User: A binder has to cover a target's oily side chains without stranding the neighbouring charges away from water. How does that play out on the regulatory protein GemA from Paracoccaceae?

The target sequence is MADLVGIGIVLQAQRDGDMSGIVERLRDQHATLSQDERNFLADLIEGKVKHKRGRKKSVETDSRDVDIWLRYSVLRRESVKSESAFSTCKEEFGLQRSAVTEAIARIERVLSGKQPNFRAWPKLLGAVLSLDDRESV

The starting minibinder is SEREFREEIIEELKSMIKFLLPILLAKDGDDDDEDDDFNVANISEDDIEIIRSLAAVLIMLIIYLISQ

The two are predicted to dock like this:
């Protein structure tokens, strides 16, 4: 399995300019750096790293979009109509409706990649877990 | 309490998702930035699909736990 922690730390450093994660790992005598972190640090020392401030893409914006999508998905699972679910997300996150719909569409697009029945996954998972709710021991 | 325990699990799962999804978004290249993310191209397509599947499962678990 890929070293996901190291990849995420490098992305925070590269896209948001947030070096705190990699600095903390460097100073922690118990932490082991991933190969991605080592490669990033080598590039940084060589002066080859471009310090993006996350103006176009940001880990914080991605995190917000996940929260929006999760809230929307819970509302839809509770049978709230999509227009009402959008309005609820708009009010709760303090965004324009278009920003909410774009966030939801972006997250759904990324998650549907090679999984053409991704929208069926909540139903499938719910069905599996409801076996525990139905007369399980 | 059990509600506090469930909320802690949800927050940990959210943290994992929020760490994984930026990787997927960077690999799928929905931006045409001329400044490439270094090392994202080193992630194999098989690894990306594993990450995507993991993120989908974690999201579904979060939705299930929230809906209880």
């Amino acid at each position: 399995m890929a070293d996901l922690v190291g990849i995420g730390i490098v992305l925070q450093a590269q896209r948001d300019g947030d070096m705190s994660g990699i600095v903390e790992r460097l100073r922690d005598q118990h932490a082991t750096l991933s190969q991605d972190e080592r490669n990033f640090l080598a590039d940084l020392i060589e002066g080859k790293v471009k310090h993006k401030r996350g103006r176009k893409k940001s880990v914080e914006t991605d995190s917000r979009d996940v929260d929006i999508w999760l809230r929307y998905s819970v509302l839809r699972r509770e049978s709230v109509k999509s227009e009402s679910a959008f309005s609820t997300c708009k009010e709760e996150f303090g965004l324009q409706r278009s920003a909410v719909t774009e966030a939801i569409a972006r997250i759904e697009r990324v998650l549907s990649g090679k999984q053409p029945n991704f929208r069926a996954w909540p139903k499938l998972l719910g069905a599996v877990l409801s076996l525990d709710d139905r007369e399980s021991v | 309490s059990e509600r506090e325990f469930r909320e802690e699990i949800i927050e940990e799962l959210k943290s994992m998702i929020k760490f994984l999804l930026p990787i997927l978004l960077a690999k799928d290249g929905d931006d045409d930035d001329e400044d490439d993310d270094f090392n994202v191209a080193n992630i194999s397509e098989d690894d990306i699909e594993i990450i995507r599947s993991l993120a989908a499962v974690l999201i579904m678990l979060i939705i299930y736990l929230i809906s209880q």

Advisor: Each binder mutant is compared with the incumbent, the best design so far. All structures and outcomes here are model predictions, untested by experiment.

User: Will the target be bound less tightly after leucine 20 to glutamate and alanine 26 to tyrosine?

Advisor: Yes, less tightly in the prediction, so the starting design stays. Neither design settles into a reliable pose, so contacts cannot explain these first-helix mutations.

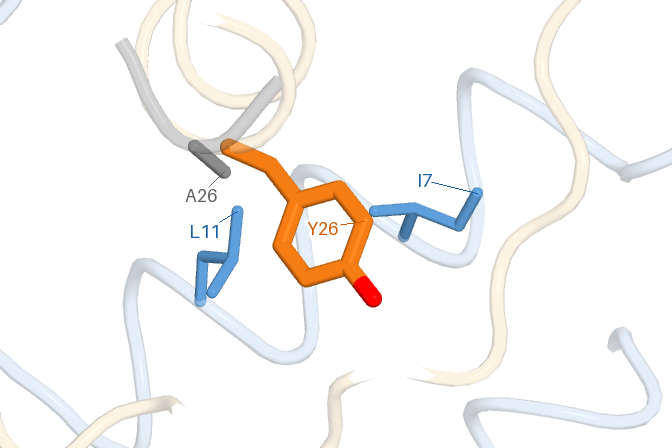
Alanine 26 to tyrosine, with the old binder laid onto the new pose, the old side chain gray, the new one orange, and target Ile7 and Leu11 blue. Throughout, dashed lines are the polar contacts of just the one model drawn; the description keeps to bonds found in a majority of the models.

User: Is complex formation favoured or disfavoured by alanine 41 to phenylalanine and alanine 56 to leucine?

Advisor: Favoured, as modelled, and both are kept. A credible pose now appears: Phe41 in the binder's loop lies against target Ile7, Val10, Leu11 and Asp36, while Leu56 in its second helix meets target Leu111 and Phe118. The larger side chains plausibly anchor two hydrophobic patches, though their contributions cannot be separated.

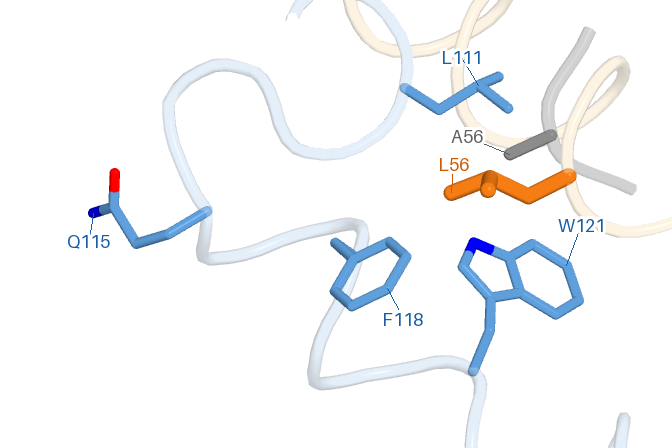
Alanine 56 to leucine, with target Leu111, Gln115, Phe118 and Trp121.

User: Say whether phenylalanine 19 to proline raises binding.

Advisor: It doesn't; predicted binding falls sharply, and the incumbent stays. Binder Phe19 rests on target Leu4, Val5 and Gly8, whereas the mutant has no dependable placement. Proline lacks a backbone amide hydrogen and probably disrupts the first helix.

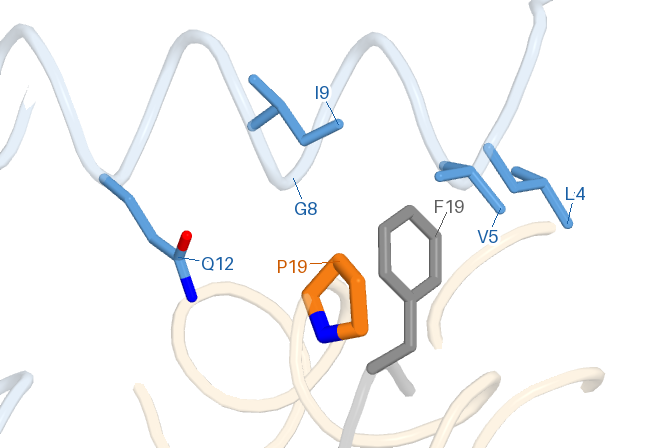
Phenylalanine 19 to proline, with target Leu4, Val5 and Gly8.

User: Do lysine 18 to tyrosine and proline 22 to lysine reduce affinity?

Advisor: Yes, computed affinity decreases, and both are dropped. In the incumbent, Lys18 touches target Ser63 and Val66 and forms a salt bridge with Asp67, while binder Pro22 meets target Val59 and Asp62. The mutant's pose is uncertain; a lost charge pair or crowding at position 22 could be responsible.

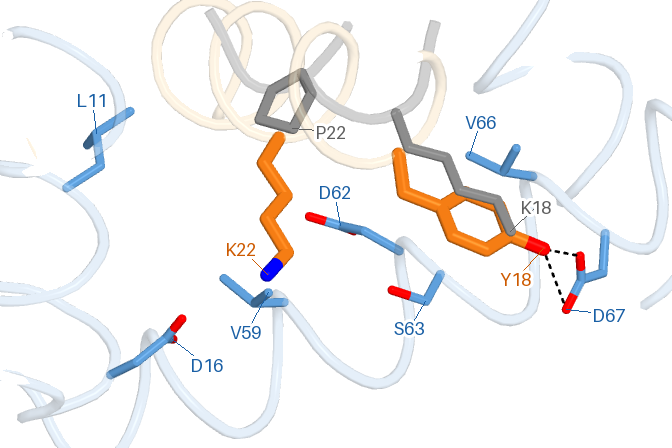
Lysine 18 to tyrosine and proline 22 to lysine, with target Val59, Asp62, Ser63, Val66 and Asp67.

User: Where does the mutant with aspartate 47 to glutamate and isoleucine 50 to phenylalanine stand relative to the incumbent?

Advisor: Ahead in predicted binding, so it takes over. Both old second-helix residues touch target Met1. Binder Glu47 now reaches target Ala2 and hydrogen bonds to its backbone, while binder Phe50 finds no lasting partner. Glutamate's extra reach may help, but contacts also shift elsewhere, including a new hydrogen bond from the backbone of binder Asn42 to target Asp36.

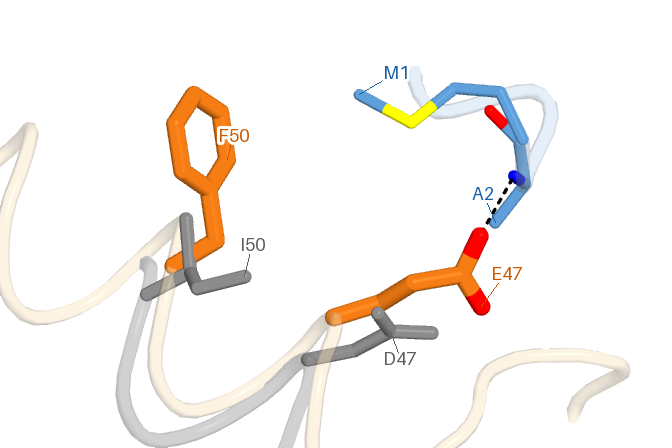
Aspartate 47 to glutamate and isoleucine 50 to phenylalanine, with target Met1 and Ala2.

User: With isoleucine 23 to glutamate and glutamate 47 to isoleucine, does the binder become less sticky toward the target?

Advisor: Yes, far less sticky in the model, and neither is kept. The incumbent's Ile23 covers target Leu4 and Ile7, and its Glu47 bonds to the backbone of target Ala2. The mutant cannot be placed reliably, perhaps because it puts charge on an oily patch while removing a hydrogen-bonding group.

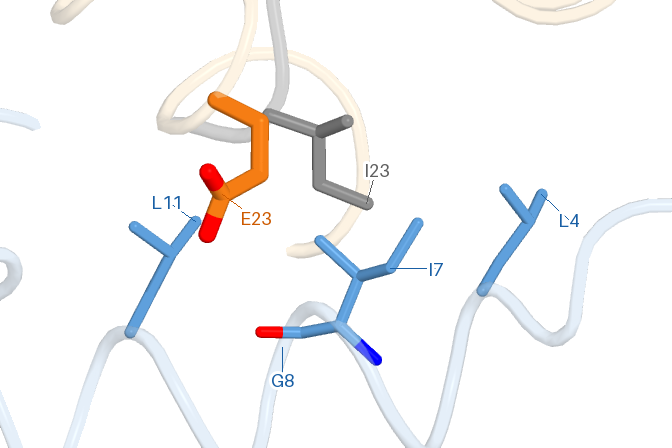
Isoleucine 23 to glutamate, with the mutant laid onto the earlier pose beside target Leu4, Ile7, Gly8 and Leu11.

User: Will the target be held less tightly after alanine 26 to glutamate and asparagine 42 to histidine?

Advisor: Yes, a looser hold is predicted, so the incumbent remains. Binder Glu26 touches target Leu11 as alanine does, but brings charge to a hydrophobic neighbour. In the binder's loop, His42 only grazes target Asp36, losing the backbone hydrogen bond. Either change could account for the decline.

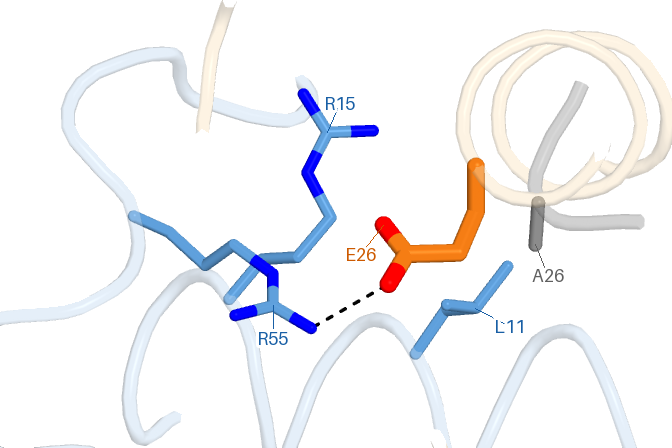
Alanine 26 to glutamate, with target Leu11, Arg15 and Arg55.

User: Is complex formation favoured or disfavoured by serine 67 to threonine?

Advisor: Favoured in the prediction, and threonine is carried forward. Both residues, at the end of the second helix, touch and hydrogen bond to target Arg77, while binder Asp33 loses its salt bridge to target Lys57. These contacts do not explain the gain.

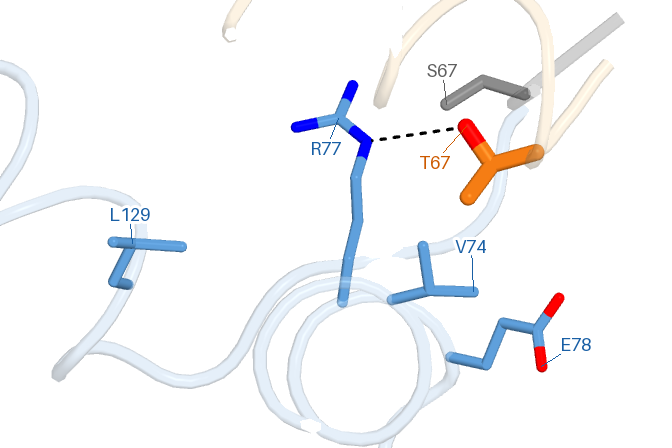
Serine 67 to threonine, with target Val74, Arg77, Glu78 and Leu129.

User: Say whether glutamate 49 to glutamine with leucine 56 to tyrosine raises binding.

Advisor: It doesn't; it lowers modelled binding, and the pair is discarded. Binder position 49 has no persistent contact either way. The incumbent's Leu56 sits against target Leu111 and Trp121, whereas tyrosine retains only Trp121. A bulky ring with a hydroxyl may fit this patch less well.

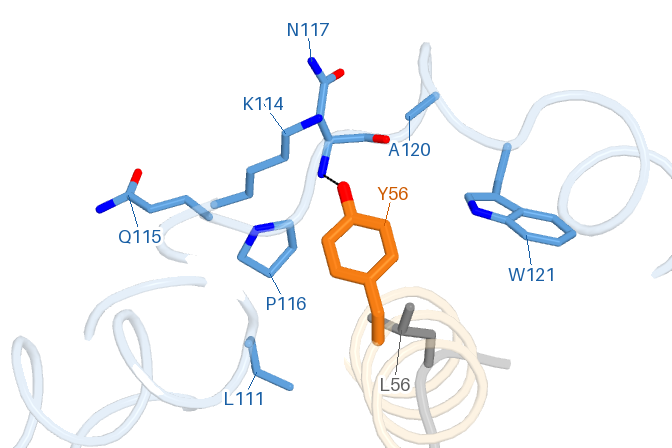
Leucine 56 to tyrosine, with target Leu111, Gln115 and Trp121.

User: Do phenylalanine 19 to leucine and valine 40 to glutamate reduce affinity?

Advisor: No, predicted affinity increases, making this the incumbent. Binder Leu19 covers target Leu4 and Val5, as phenylalanine does. Binder loop position 40 trades a glancing contact with target Asp36 for a place near target Asp43, where like charges should repel. The contacts leave the improvement unexplained.

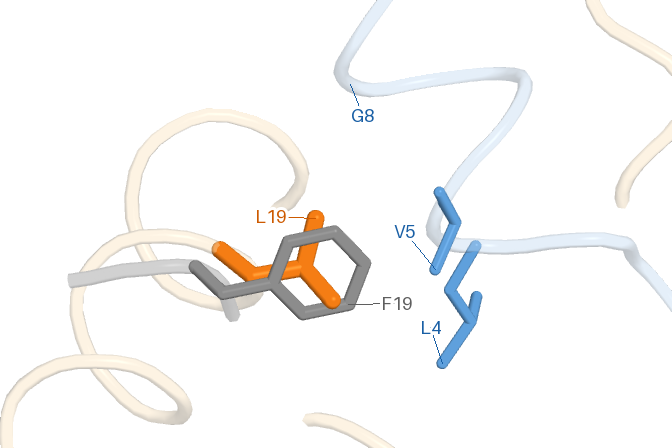
Phenylalanine 19 to leucine, with target Leu4, Val5 and Gly8.

User: Where does a mutant combining leucine 19 to phenylalanine, leucine 25 to isoleucine, aspartate 35 to glutamate and aspartate 36 to leucine stand?

Advisor: Far behind the incumbent in computed binding, so it is dropped. It has no trustworthy pose. The incumbent's Leu25 lies against target Asp62, Arg106 and Val110, its Asp35 brushes target Lys50, and its Asp36 pairs with target Lys56. Binder Phe19 is compatible with earlier poses, so the lost salt bridge or isoleucine's branching near the helix backbone may matter more.

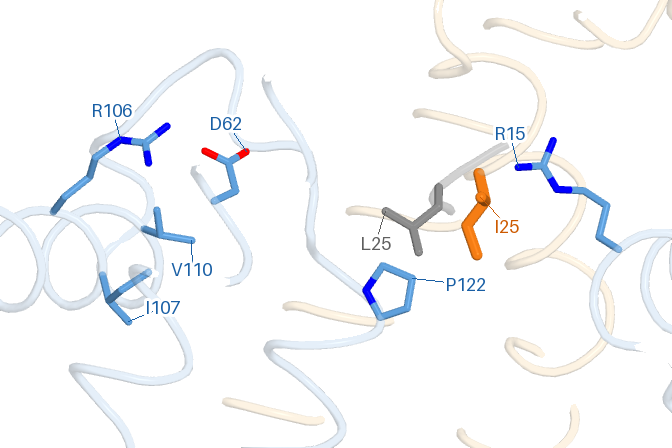
Leucine 25 to isoleucine, with target Asp62, Arg106, Ile107 and Val110.

User: With glycine 29 to glutamate and isoleucine 63 to leucine, does the binder become less sticky?

Advisor: No, it is expected to be stickier, and both are adopted. Where glycine has no stable partner, binder Glu29 forms salt bridges from the loop to target Arg106 and Arg109, and binder Asp28 also pairs with that Arg109. Binder position 63 keeps target Ser73 but loses Trp69. Charge pairing is the likelier explanation, though it is not isolated.

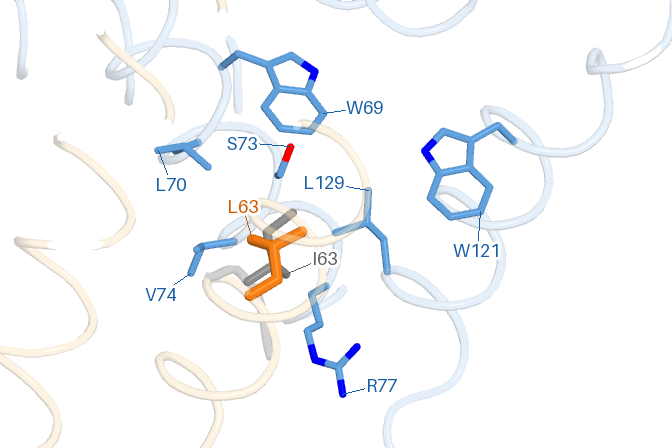
Isoleucine 63 to leucine, with target Trp69, Leu70 and Ser73.

User: Will the target be bound less tightly after leucine 21 to isoleucine?

Advisor: No, about equally tightly in the model, so the incumbent stays. Both isomers reach from the first helix to target Val66 and Leu111, suggesting that this hydrophobic spot accepts either shape.

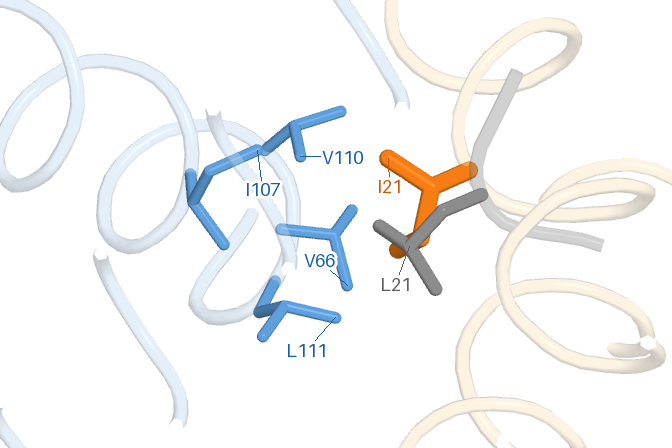
Leucine 21 to isoleucine, with target Val66, Ile107, Val110 and Leu111.

User: Is complex formation favoured or disfavoured by isoleucine 17 to leucine, leucine 21 to isoleucine, proline 22 to alanine and methionine 60 to alanine?

Advisor: Favoured, as computed, and all four are kept. Binder position 17 adds target Leu70 to its Val66 contact, while binder position 21 keeps its partners. Binder Ala22 touches target Val59 and Asp62 more lightly than proline, and binder Ala60 retains target Leu125 but gives up Trp121. Extra packing and a proline-free first helix may both contribute.

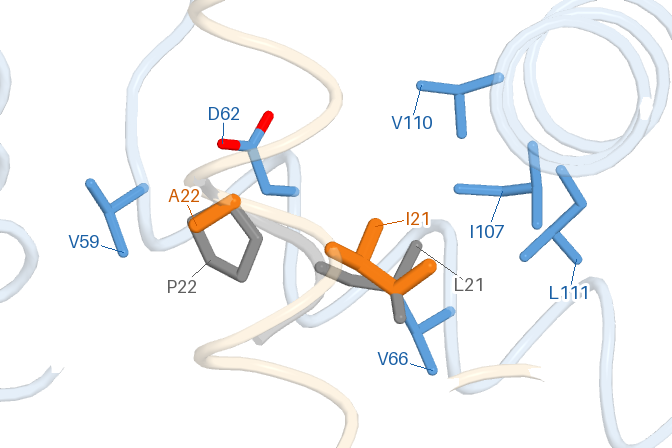
Leucine 21 to isoleucine and proline 22 to alanine, with target Val59, Asp62, Val66 and Leu111.

User: Say whether aspartate 31 to glutamate with glutamate 47 to leucine raises binding.

Advisor: It doesn't; predicted binding drops steeply, and both are rejected. Binder loop position 31 loses only a faint contact with target Lys56. Binder Leu47 merely skims target Ile7, giving up Met1, Ala2 and the backbone hydrogen bond. Together with the earlier isoleucine mutant, this suggests that position 47 needs a hydrogen-bond acceptor.

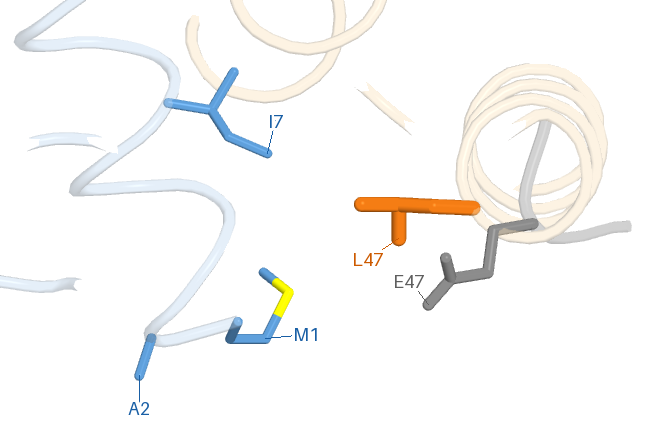
Glutamate 47 to leucine, with target Met1, Ala2 and Ile7.

User: Do lysine 18 to valine, leucine 24 to phenylalanine, leucine 25 to asparagine and alanine 26 to aspartate reduce affinity?

Advisor: Yes, modelled affinity decreases greatly, so the incumbent stands. Binder Val18 loses the salt bridge to target Asp67, and binder Asn25 hydrogen bonds to target Asp62 and Arg106 but leaves Val110. Binder Phe24 adds target Leu111, and binder Asp26 pairs with target Arg15. The new polar contacts may not repay the cost of shedding water and losing leucine's packing.

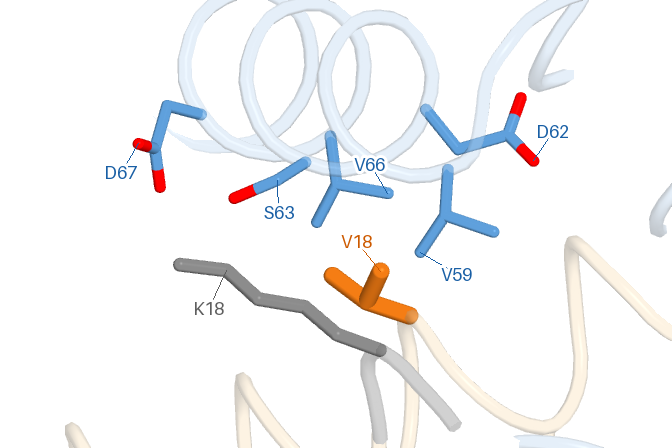
Lysine 18 to valine, with target Asp62, Ser63, Val66 and Asp67.

User: Where does the mutant with leucine 25 to phenylalanine, glutamate 40 to valine, arginine 52 to lysine and isoleucine 59 to alanine stand?

Advisor: Far behind in predicted binding, and none is retained. The pose shifts, with binder Phe25 adding target Ile107 and binder Val40 grazing target Gln14 and Asp36. Binder positions 52 and 59 both leave target Leu111, the lysine bonding to target Ser112 and the alanine touching target Trp69 and Pro116. Crowding by the ring or thinner second-helix packing could be the cause.

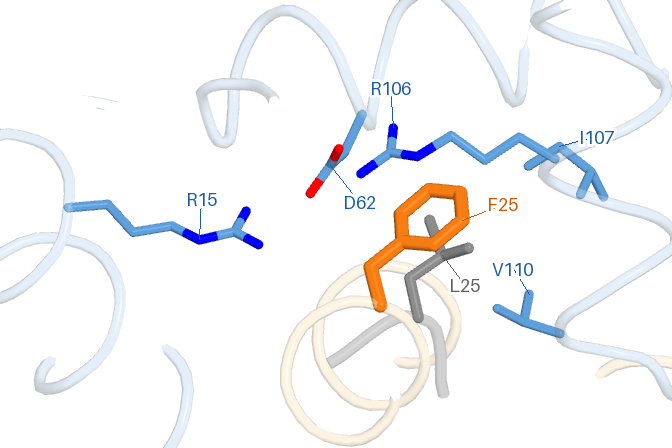
Leucine 25 to phenylalanine, with target Asp62, Arg106, Ile107 and Val110.

User: With leucine 56 to isoleucine and glutamine 68 to asparagine, does the binder become less sticky?

Advisor: No, it is modelled as about equally sticky, and the incumbent stays. Binder position 56 exchanges target Leu111 and Phe118 for Leu125, apparently a comparable hydrophobic contact. The binder's terminal residue has no regular partner in either form.

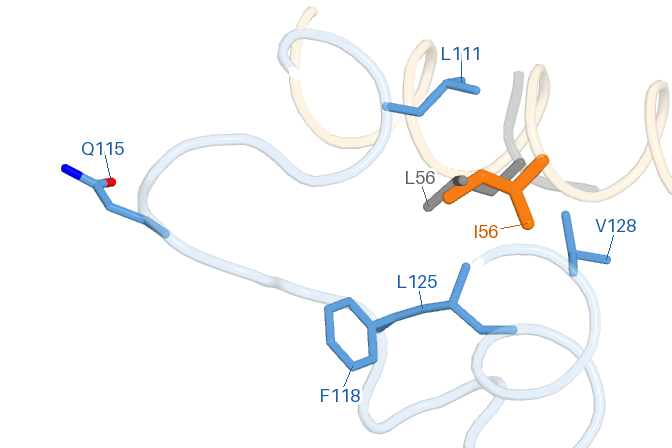
Leucine 56 to isoleucine, with target Leu111, Phe118 and Leu125.

User: Which design is best overall?

Advisor: The present incumbent, which has a confidently modelled interface and is predicted to bind far better than the start.

Its sequence is SEREFREEIIEELKSMLKLLIAILLAKDEDDDDEDDDFNEFNISEDEIEFIRSLALVLIALILYLITQ

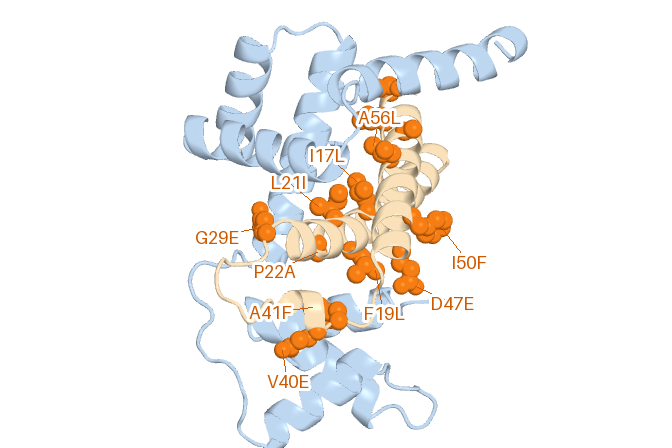
The whole final complex, with the target pale blue, the binder pale orange and side chains that differ from the start as orange spheres.

User: What does this target want from a binder?

Advisor: The predictions favour broad hydrophobic coverage bordered by matching charges. Binder Leu19, Ile23 and Phe41 cover the target's Leu4 to Leu11 stretch. Binder Leu17, Ile21 and Leu25 spread across target Val66, Leu70, Val110 and Leu111, while binder Leu56 and Ile59 extend that packing to target Phe118 and Trp69. Leucine and isoleucine both appear acceptable at binder positions 21 and 56.

Among polar contacts, the favoured design pairs binder Lys18 with target Asp67, binder Asp28 and Glu29 with the target's Arg106 and Arg109 patch, and binder Glu47 with the backbone of target Ala2.

The predictions argue against proline at binder position 19. They also point toward keeping leucine at 25 and small side chains at 22 and 26, and avoiding charge at 23, tyrosine at 56 and hydrophobic replacements at 47, though those preferences are inferred from mutants carrying several mutations at once.